A proline in a loop just past the end of a strand marked the binding site on this aldehyde-activating protein from Zhongshania. Nearby lay hydrophobic strand residues, a helix bearing arginines and the protein's C-terminal tail.

The target sequence, possibly a single domain: MSYKSLGSCPCENVNFSVTLPQALEHYRPRKCDCDFCRHHNASYLSDPNGRLDITSSVTLRASKQGSEQASFLSCPHCQALIAVVYAFPTGLKGAINTALLANPKLLQVAVDVSPKNLSRNDKRIRWNETWFTVSINGLNNFNL

The starting 79-residue minibinder: QLALGFEPSILMQLLLDEMQDALEVDDEEDETVAEENARVYLELARASGNPEMEAYVTQQVDEFQRALDAKRARRAARQ

Backbone model:
Amino acid sequence: MSYKSLGSCPCENVNFSVTLPQALEHYRPRKCDCDFCRHHNASYLSDPNGRLDITSSVTLRASKQGSEQASFLSCPHCQALIAVVYAFPTGLKGAINTALLANPKLLQVAVDVSPKNLSRNDKRIRWNETWFTVSINGLNNFNL
Amino acid sequence: QLALGFEPSILMQLLLDEMQDALEVDDEEDETVAEENARVYLELARASGNPEMEAYVTQQVDEFQRALDAKRARRAARQ
Repeated sequence: MSYKSLGSCPCENVNFSVTLPQALEHYRPRKCDCDFCRHHNASYLSDPNGRLDITSSVTLRASKQGSEQASFLSCPHCQALIAVVYAFPTGLKGAINTALLANPKLLQVAVDVSPKNLSRNDKRIRWNETWFTVSINGLNNFNL
Repeated sequence: QLALGFEPSILMQLLLDEMQDALEVDDEEDETVAEENARVYLELARASGNPEMEAYVTQQVDEFQRALDAKRARRAARQ
């Protein structure tokens, strides 16, 4: 059984759906303590058995922060932080900013995380093991 | 031909950024991942059927590999 949740950026140019093996009520978002994520008050949701499908009428802006390997995707129109992603050889993986979900209050209380304490390789292993499979505008499922 | 989950320009941007990041940080595992991503990037370009994209991507991967080889040689000389 799968559970689908929707969301969008404030200007609605970027929309997404999250497909999860469990209902949202079973998830604790992860709140990153880096300066960028604190500035955005960002918390993230992912599941390695789920999917994040992003539909955008505008080209998303990708940016990196400090020495971080992962890229932050934002709406170029309203600047909302959409997701954090990393391109593995096997495909695009990522986590969604939970503030943009239609019903973020269904989530459990966020847990604070400090991924900056991990080596660069350990971060990639963690992302590959915890993040969504991601598509943008119906593309990037090339391994399926 | 592989199907991409996002527009080629954003995928190209992400892959180029990851290759550049691997050159800037002294982390051997980053370098290995970036080499694998460069091979994927080149395969996608070859499958596109677009000679201009293939030429561009080939140049970027070649430049990346030369820079990485030089970085590895400098690291070996210090050991």

At the start, Leu14, Leu15 and Glu18 on the binder's first helix lay against target Val85, Tyr86 and Ala87. Its second helix covered the proline, Pro89, while binder Asp21 and Asp30 formed salt bridges with target Arg120, and Asp30 also with Arg124. Each round made replacements in the template, the best design so far, and was compared with it. All structures and outcomes here were predicted by a model, and none was measured experimentally.

Round 1 made the replacement E18G in the first helix, where the glutamate had rested on target Tyr86 and Ala87 and hydrogen-bonded to the Ala87 backbone. The modelled interaction got stronger, and this design became the template. Gly18 only brushed target Lys64, while binder Ile10 gained contact with target Leu73. Holding a charged side chain against the strand may have cost more than its hydrogen bond returned.

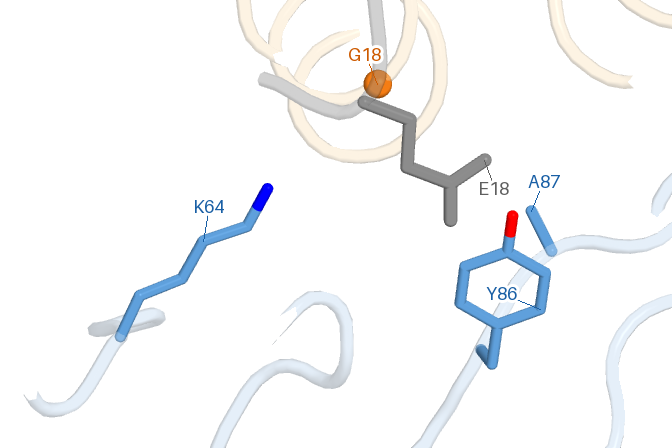
E18G near target Lys64, Tyr86 and Ala87, with the old side chain gray, the new one orange and target residues blue. Throughout, dashed lines are the polar contacts of just the one model drawn; the text follows the consensus of the predictions, so the two can differ.

Round 2 tried S9M in the loop before the first helix, where the serine had grazed target Leu139. Predicted affinity was lower, so Ser9 stayed. The methionine found no lasting partner and the binder shifted, parting its Ile10 from target Ile136 and moving Asp21's salt bridge from target Lys64 to Arg120. A larger side chain may have fitted this spot poorly.

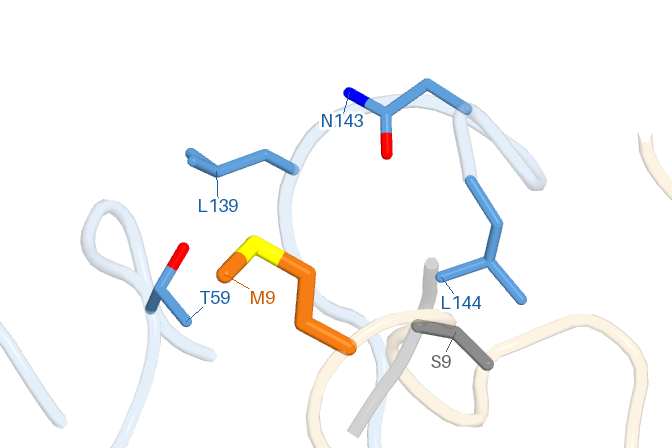
S9M with target Thr59, Leu139, Asn143 and Leu144.

Round 3 paired N37D with V40M in the second helix. The asparagine had hydrogen-bonded to the target's Ala87 backbone and lain against Pro89, which the valine just reached. The pair was inferior by the score and was dropped. Both new residues touched Pro89, but the hydrogen bond vanished, as expected for a carboxylate with no hydrogen to donate. Either replacement could have been responsible for the decline.

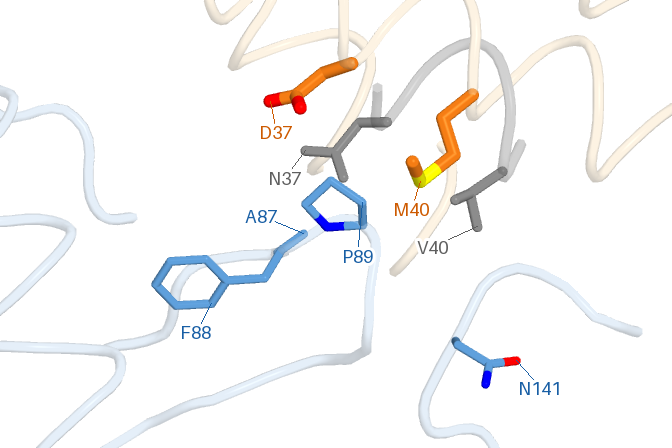
N37D and V40M with target Ala87, Phe88 and Pro89.

In round 4, L15R replaced a first-helix leucine that now made only glancing contact with target Ala87. Predicted affinity rose, and the template took on Arg15. The arginine hydrogen-bonded to the backbone of target Phe88, Pro89 and Leu144, and also lay against Leu144. Its long reach and multiple donors probably let it tie the proline loop to the tail, which a leucine could not do.

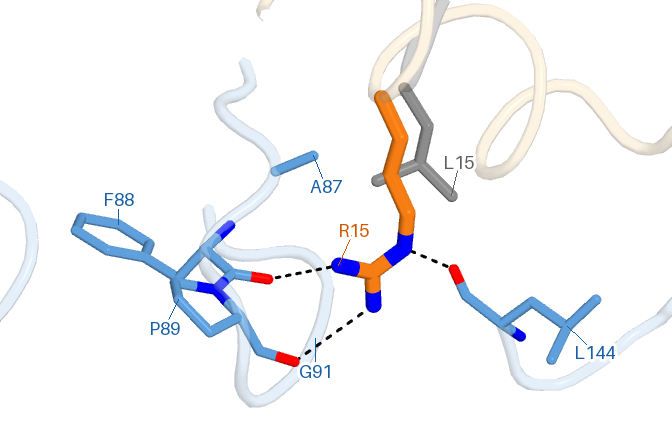
L15R among target Ala87, Phe88, Pro89, Gly91 and Leu144.

Round 5 tested I10M at the start of the first helix, where the isoleucine had sat against target Leu73 and Ile136. The modelled interaction weakened, and Ile10 was retained. Methionine touched target Leu60 instead, and binder Arg15 lost its bond to the Leu144 backbone. A compact, branched side chain seemed to suit this hydrophobic patch better than a flexible one.

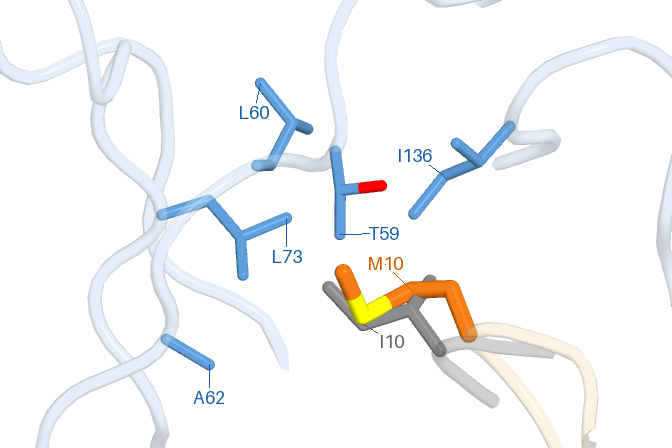
I10M with target Leu60, Ala62, Leu73 and Ile136.

Round 6 introduced D30Y in the second helix, replacing the aspartate that formed salt bridges with target Arg120 and Arg124. By the score this design was inferior, and it was set aside. The tyrosine lay against target Gln69 and Arg120, and binder Asp27 picked up a salt bridge to Arg120. These contacts apparently could not make up for a negative charge that served both arginines.

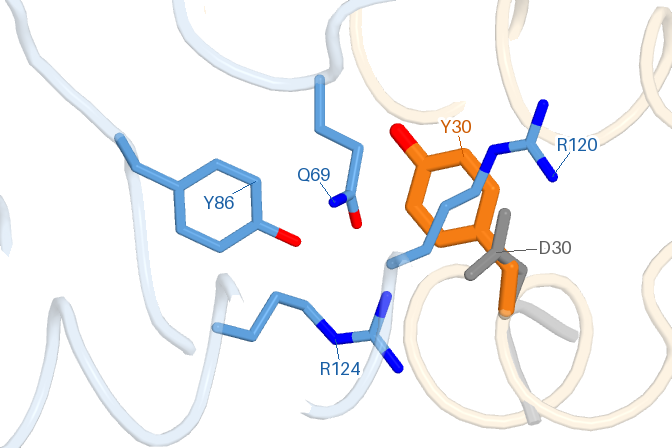
D30Y with target Gln69, Arg120 and Arg124.

Round 7 combined F6V, R15K and L44M. In the binder, Phe6 had skimmed target Phe142, Arg15 had linked the proline loop to the tail, and Leu44 had rested on target Leu144. Predicted affinity fell, and none was kept. Val6 had no steady partner, Met44 moved to target Asn141 and Phe142, and Lys15 touched Ala87 but retained only the hydrogen bond to Phe88. Lysine's shorter reach was a plausible cause, though it was not tested alone.

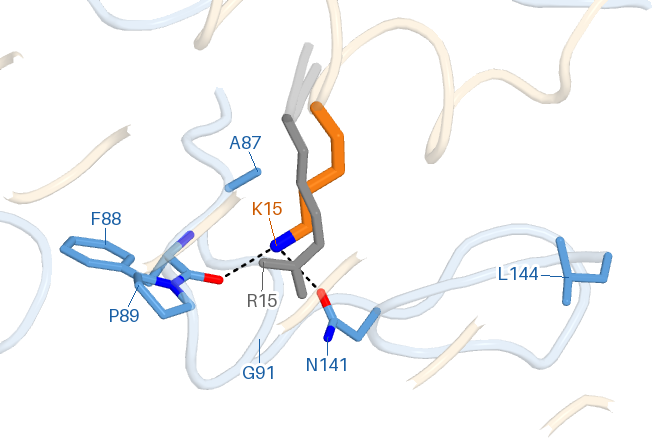
R15K with target Ala87, Phe88, Pro89 and Leu144.

Round 8 made V25L in the loop between the first two helices and V33F in the second. The valines had contacted target Arg120 and Arg124, respectively. The modelled interaction grew stronger, and both replacements entered the template. Leu25 stayed on Arg120, while Phe33 spread across target Tyr86, Phe88, Pro89 and Arg124. Aromatic rings pack well against proline and arginine, making Phe33 the likelier contributor, although the two effects were not separated.

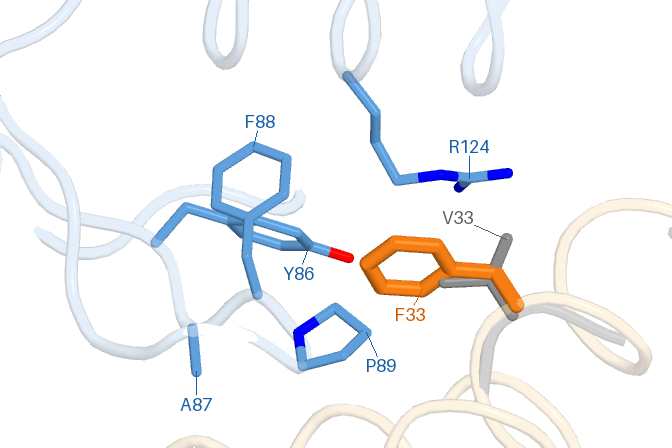
V33F with target Tyr86, Phe88, Pro89 and Arg124.

Round 9 tried F33W on the ring that contacted those same target residues. Predicted affinity was much lower, so Phe33 remained. Tryptophan hydrogen-bonded to Tyr86 and kept the other partners, but binder Asn37 lost its bond to target Ala87 and binder Glu36 left Pro89. The larger ring probably pushed the second helix out of place.

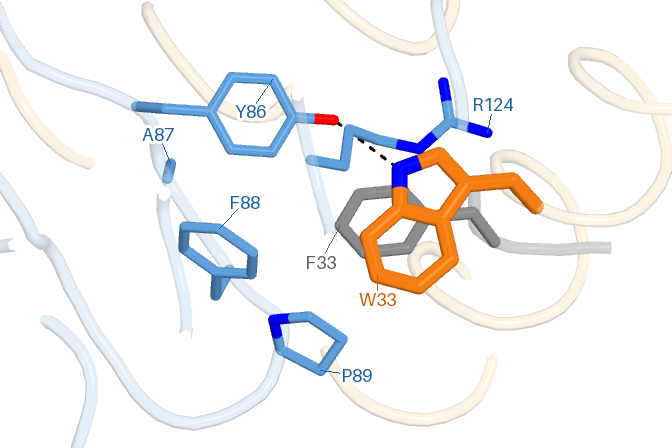
F33W with target Tyr86, Phe88, Pro89 and Arg124.

With S9W, round 10 returned to the loop serine, which by then lay against target Phe142. The result was inferior by the score and was discarded. Tryptophan hardly reached target Asn141, and binder Leu11, Met12 and Tyr41 all lost target Leu144. As with methionine, bulk here seemed to disturb neighbouring contacts without adding useful ones.

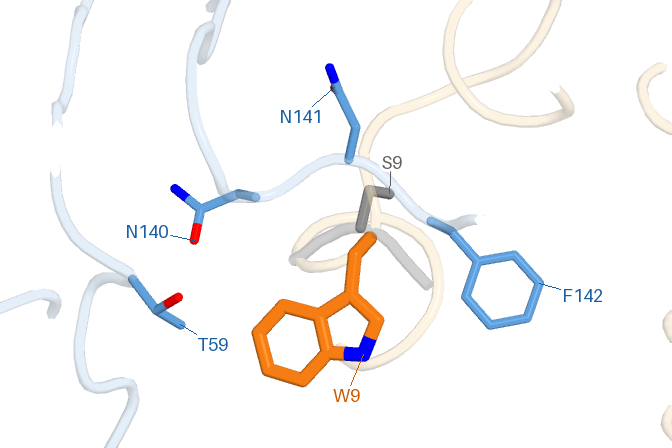
S9W near target Asn140, Asn141 and Phe142.

Round 11 made D17F in the first helix, where the aspartate had only fleeting contact with target Lys64. Predicted affinity was essentially unchanged, and the template stayed as it was. The ring settled against Lys64, and binder Leu14 gained target Val85 and Tyr86. The contacts did not explain why this extra packing brought no benefit.

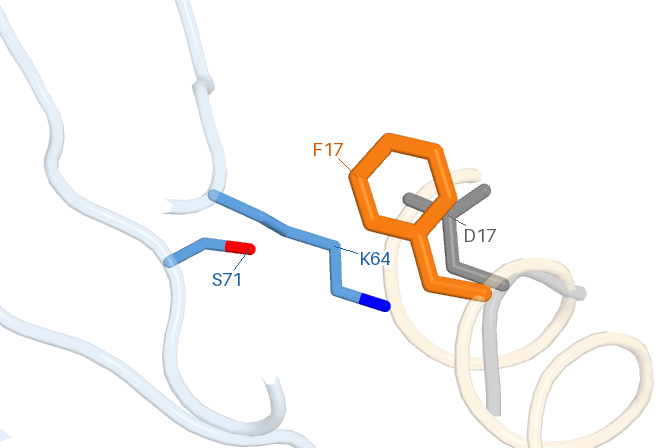
D17F beside target Lys64 and Ser71.

Round 12 brought together P8A, M12E and E29D. Binder Pro8 had brushed target Asn140, Met12 had lain on Phe142 and Leu144, and Glu29 had touched Asn121. The modelled interaction became far weaker, and all were rejected. Asp29 kept Asn121, but Ala8 and Glu12 held no steady contact, and binder Leu11 lost target Gly91 and Leu144. Putting a charge beside the hydrophobic tail may have hurt, as may losing the proline's rigidity.

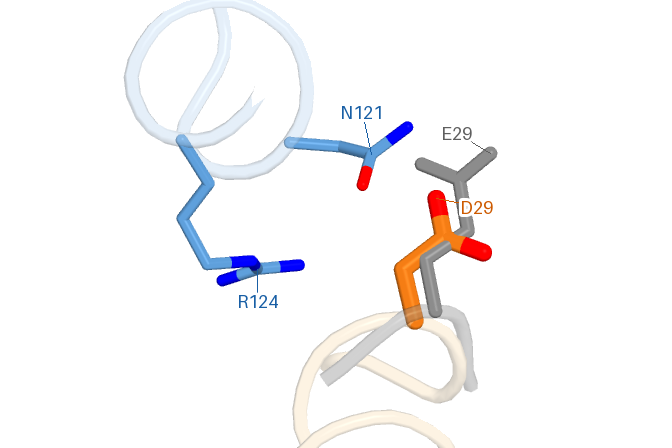
E29D with target Asn121 and Arg124.

Round 13 swapped residue types with F6L and L44F. The loop phenylalanine had rested on target Phe142, and the second-helix leucine on Leu144. This design was far inferior by the score and went no further. Phe44 reached both tail residues, but Leu6 disengaged, and binder Ile10 and Leu11 lost contacts. Either the missing ring at position 6 or crowding at 44 could have unsettled this end of the interface.

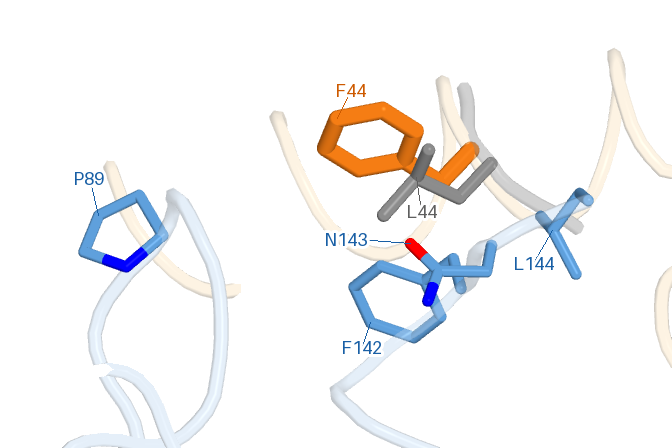
L44F with target Pro89, Phe142 and Leu144.

In round 14, E7W replaced a loop glutamate that lightly touched target Asn140 and Phe142. Predicted affinity dropped sharply, and Glu7 was kept. Tryptophan merely grazed Asn140, and the contacts offered no explanation for so large a loss.

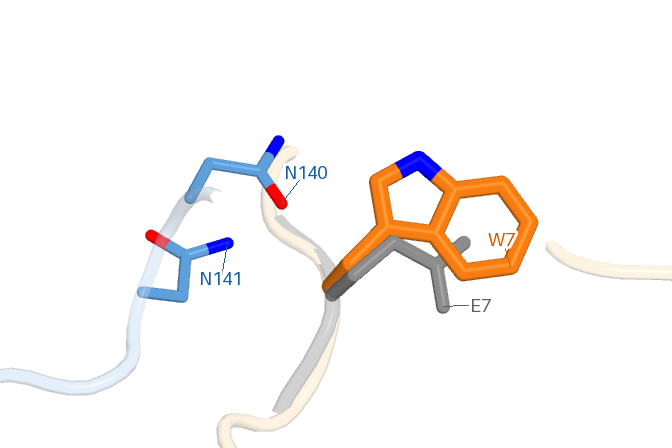
E7W near target Asn140 and Asn141.

Round 15 paired P8M with M12Y, changing the proline near target Asn140 and the methionine on Phe142 and Leu144. The modelled interaction was much weaker, leaving the template unchanged. Neither new residue held a contact, and binder Leu11 lost target Ala87, Gly91 and Leu144. This echoed round 12, suggesting that Pro8, Met12 or both helped to seat the first helix.

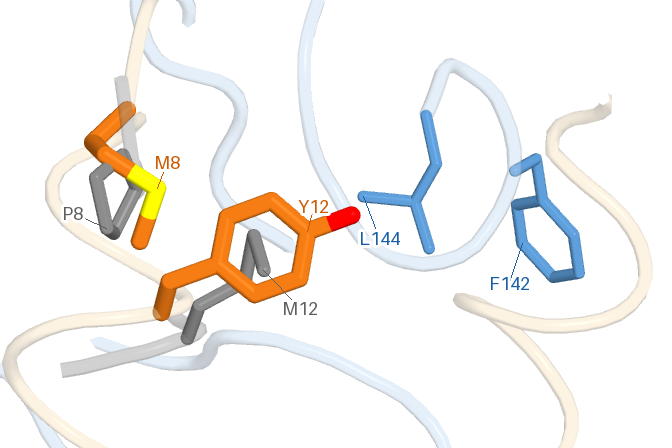
M12Y and P8M with target Phe142 and Leu144.

Round 16 combined D17F, G18N and N37D. Binder Asp17 had skimmed target Lys64, Gly18 had lacked a steady partner, and Asn37 had touched Pro89 and hydrogen-bonded to the Ala87 backbone. The combination was superior by the score and became the template. Phe17 lay on Lys64, Asp37 stayed on Pro89, and Asn18 took over the bond to Ala87, while binder Arg15 lost its bond to Pro89. A neutral donor at 18 may have compensated for the one removed at 37, a backup absent in round 3. D17F alone had made no difference, but no single replacement could be credited.

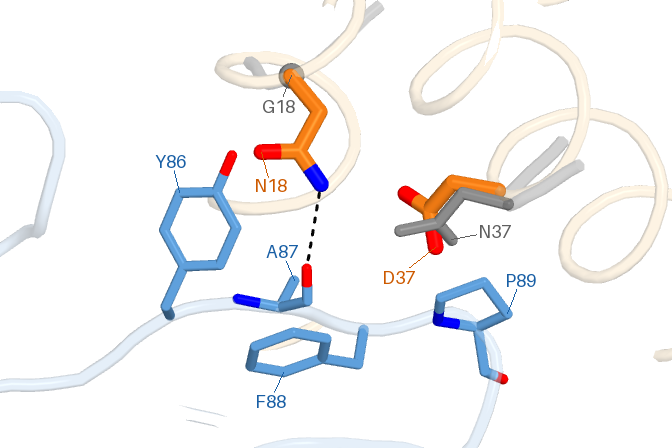
N37D and G18N with target Tyr86, Ala87, Phe88 and Pro89.

Round 17 tested F33L, removing the ring that spanned target Tyr86, Phe88, Pro89 and Arg124. Predicted affinity was far lower, and Phe33 stayed. Leucine held Pro89 and Arg124 but reached neither aromatic residue, and binder Leu14 also lost Tyr86. Taken with the tryptophan result, this suggested a space closely matched to phenylalanine.

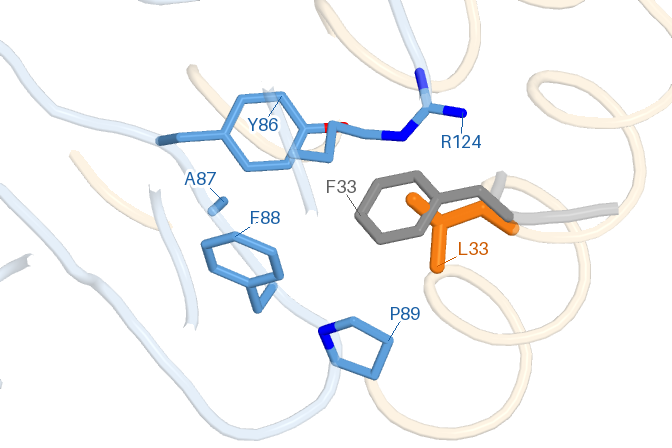
F33L with target Tyr86, Phe88, Pro89 and Arg124.

Round 18 made D37I and A45G in the second helix, where the aspartate had lain on target Pro89 and the alanine had just reached Leu144. The modelled interaction weakened greatly, and neither was adopted. Ile37 added contact with target Phe88 and Gly45 still grazed Leu144, but binder Leu11 lost target Ala87 and Gly91. The branched isoleucine may have crowded the loop, or the glycine may have loosened the helix.

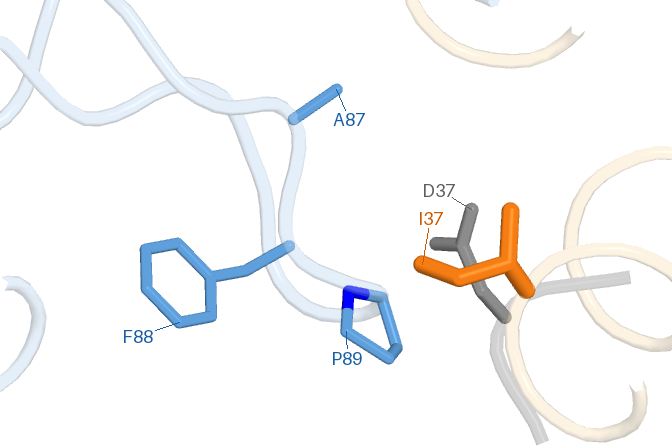
D37I with target Ala87, Phe88 and Pro89.

The best design was the template from round 16, carrying L15R, D17F, E18N, V25L, V33F and N37D. It was far superior to the start by the score, and its interface was predicted with confidence.

Its sequence: QLALGFEPSILMQLRLFNMQDALELDDEEDETFAEEDARVYLELARASGNPEMEAYVTQQVDEFQRALDAKRARRAARQ

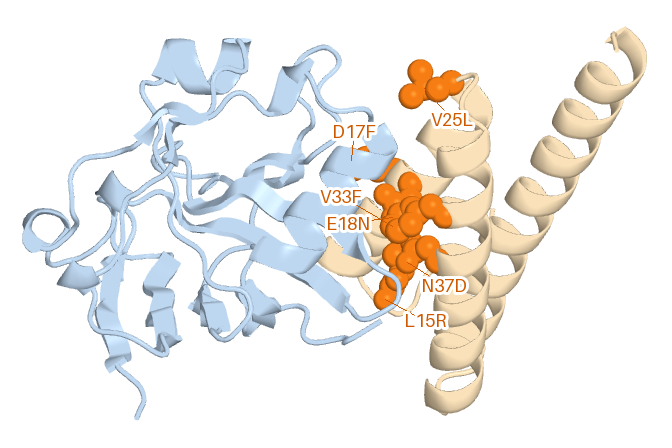
The final complex, with the target pale blue, the binder pale orange and side chains that differ from the start as orange spheres.

The predictions favored a binder that surrounded the target's Pro89 loop. Phenylalanine at binder position 33 fitted against target Tyr86, Phe88, Pro89 and Arg124, where both leucine and tryptophan fared much worse. Arginine at 15 supplied hydrogen bonds to the backbone of the loop and tail. The target's Ala87 backbone took a neutral donor, finally Asn18, and even glycine was preferred to glutamate at that position. Acidic residues at binder positions 21 and 30 met target Lys64, Arg120 and Arg124, with the charge at 30 preferred to an aromatic ring.

Hydrophobic packing completed the modelled interface: binder Ile10 on target Leu60, Leu73 and Ile136, Leu11 and Leu14 along the strands, and Phe6, Met12 and Leu44 on the tail's Phe142 and Leu144. The predictions argued against methionine at 10, bulky residues at 7 or 9, and replacing Pro8 and Met12 together. They favored side chains sized to leave their neighbours' contacts intact, since added bulk often gained one contact while disturbing others.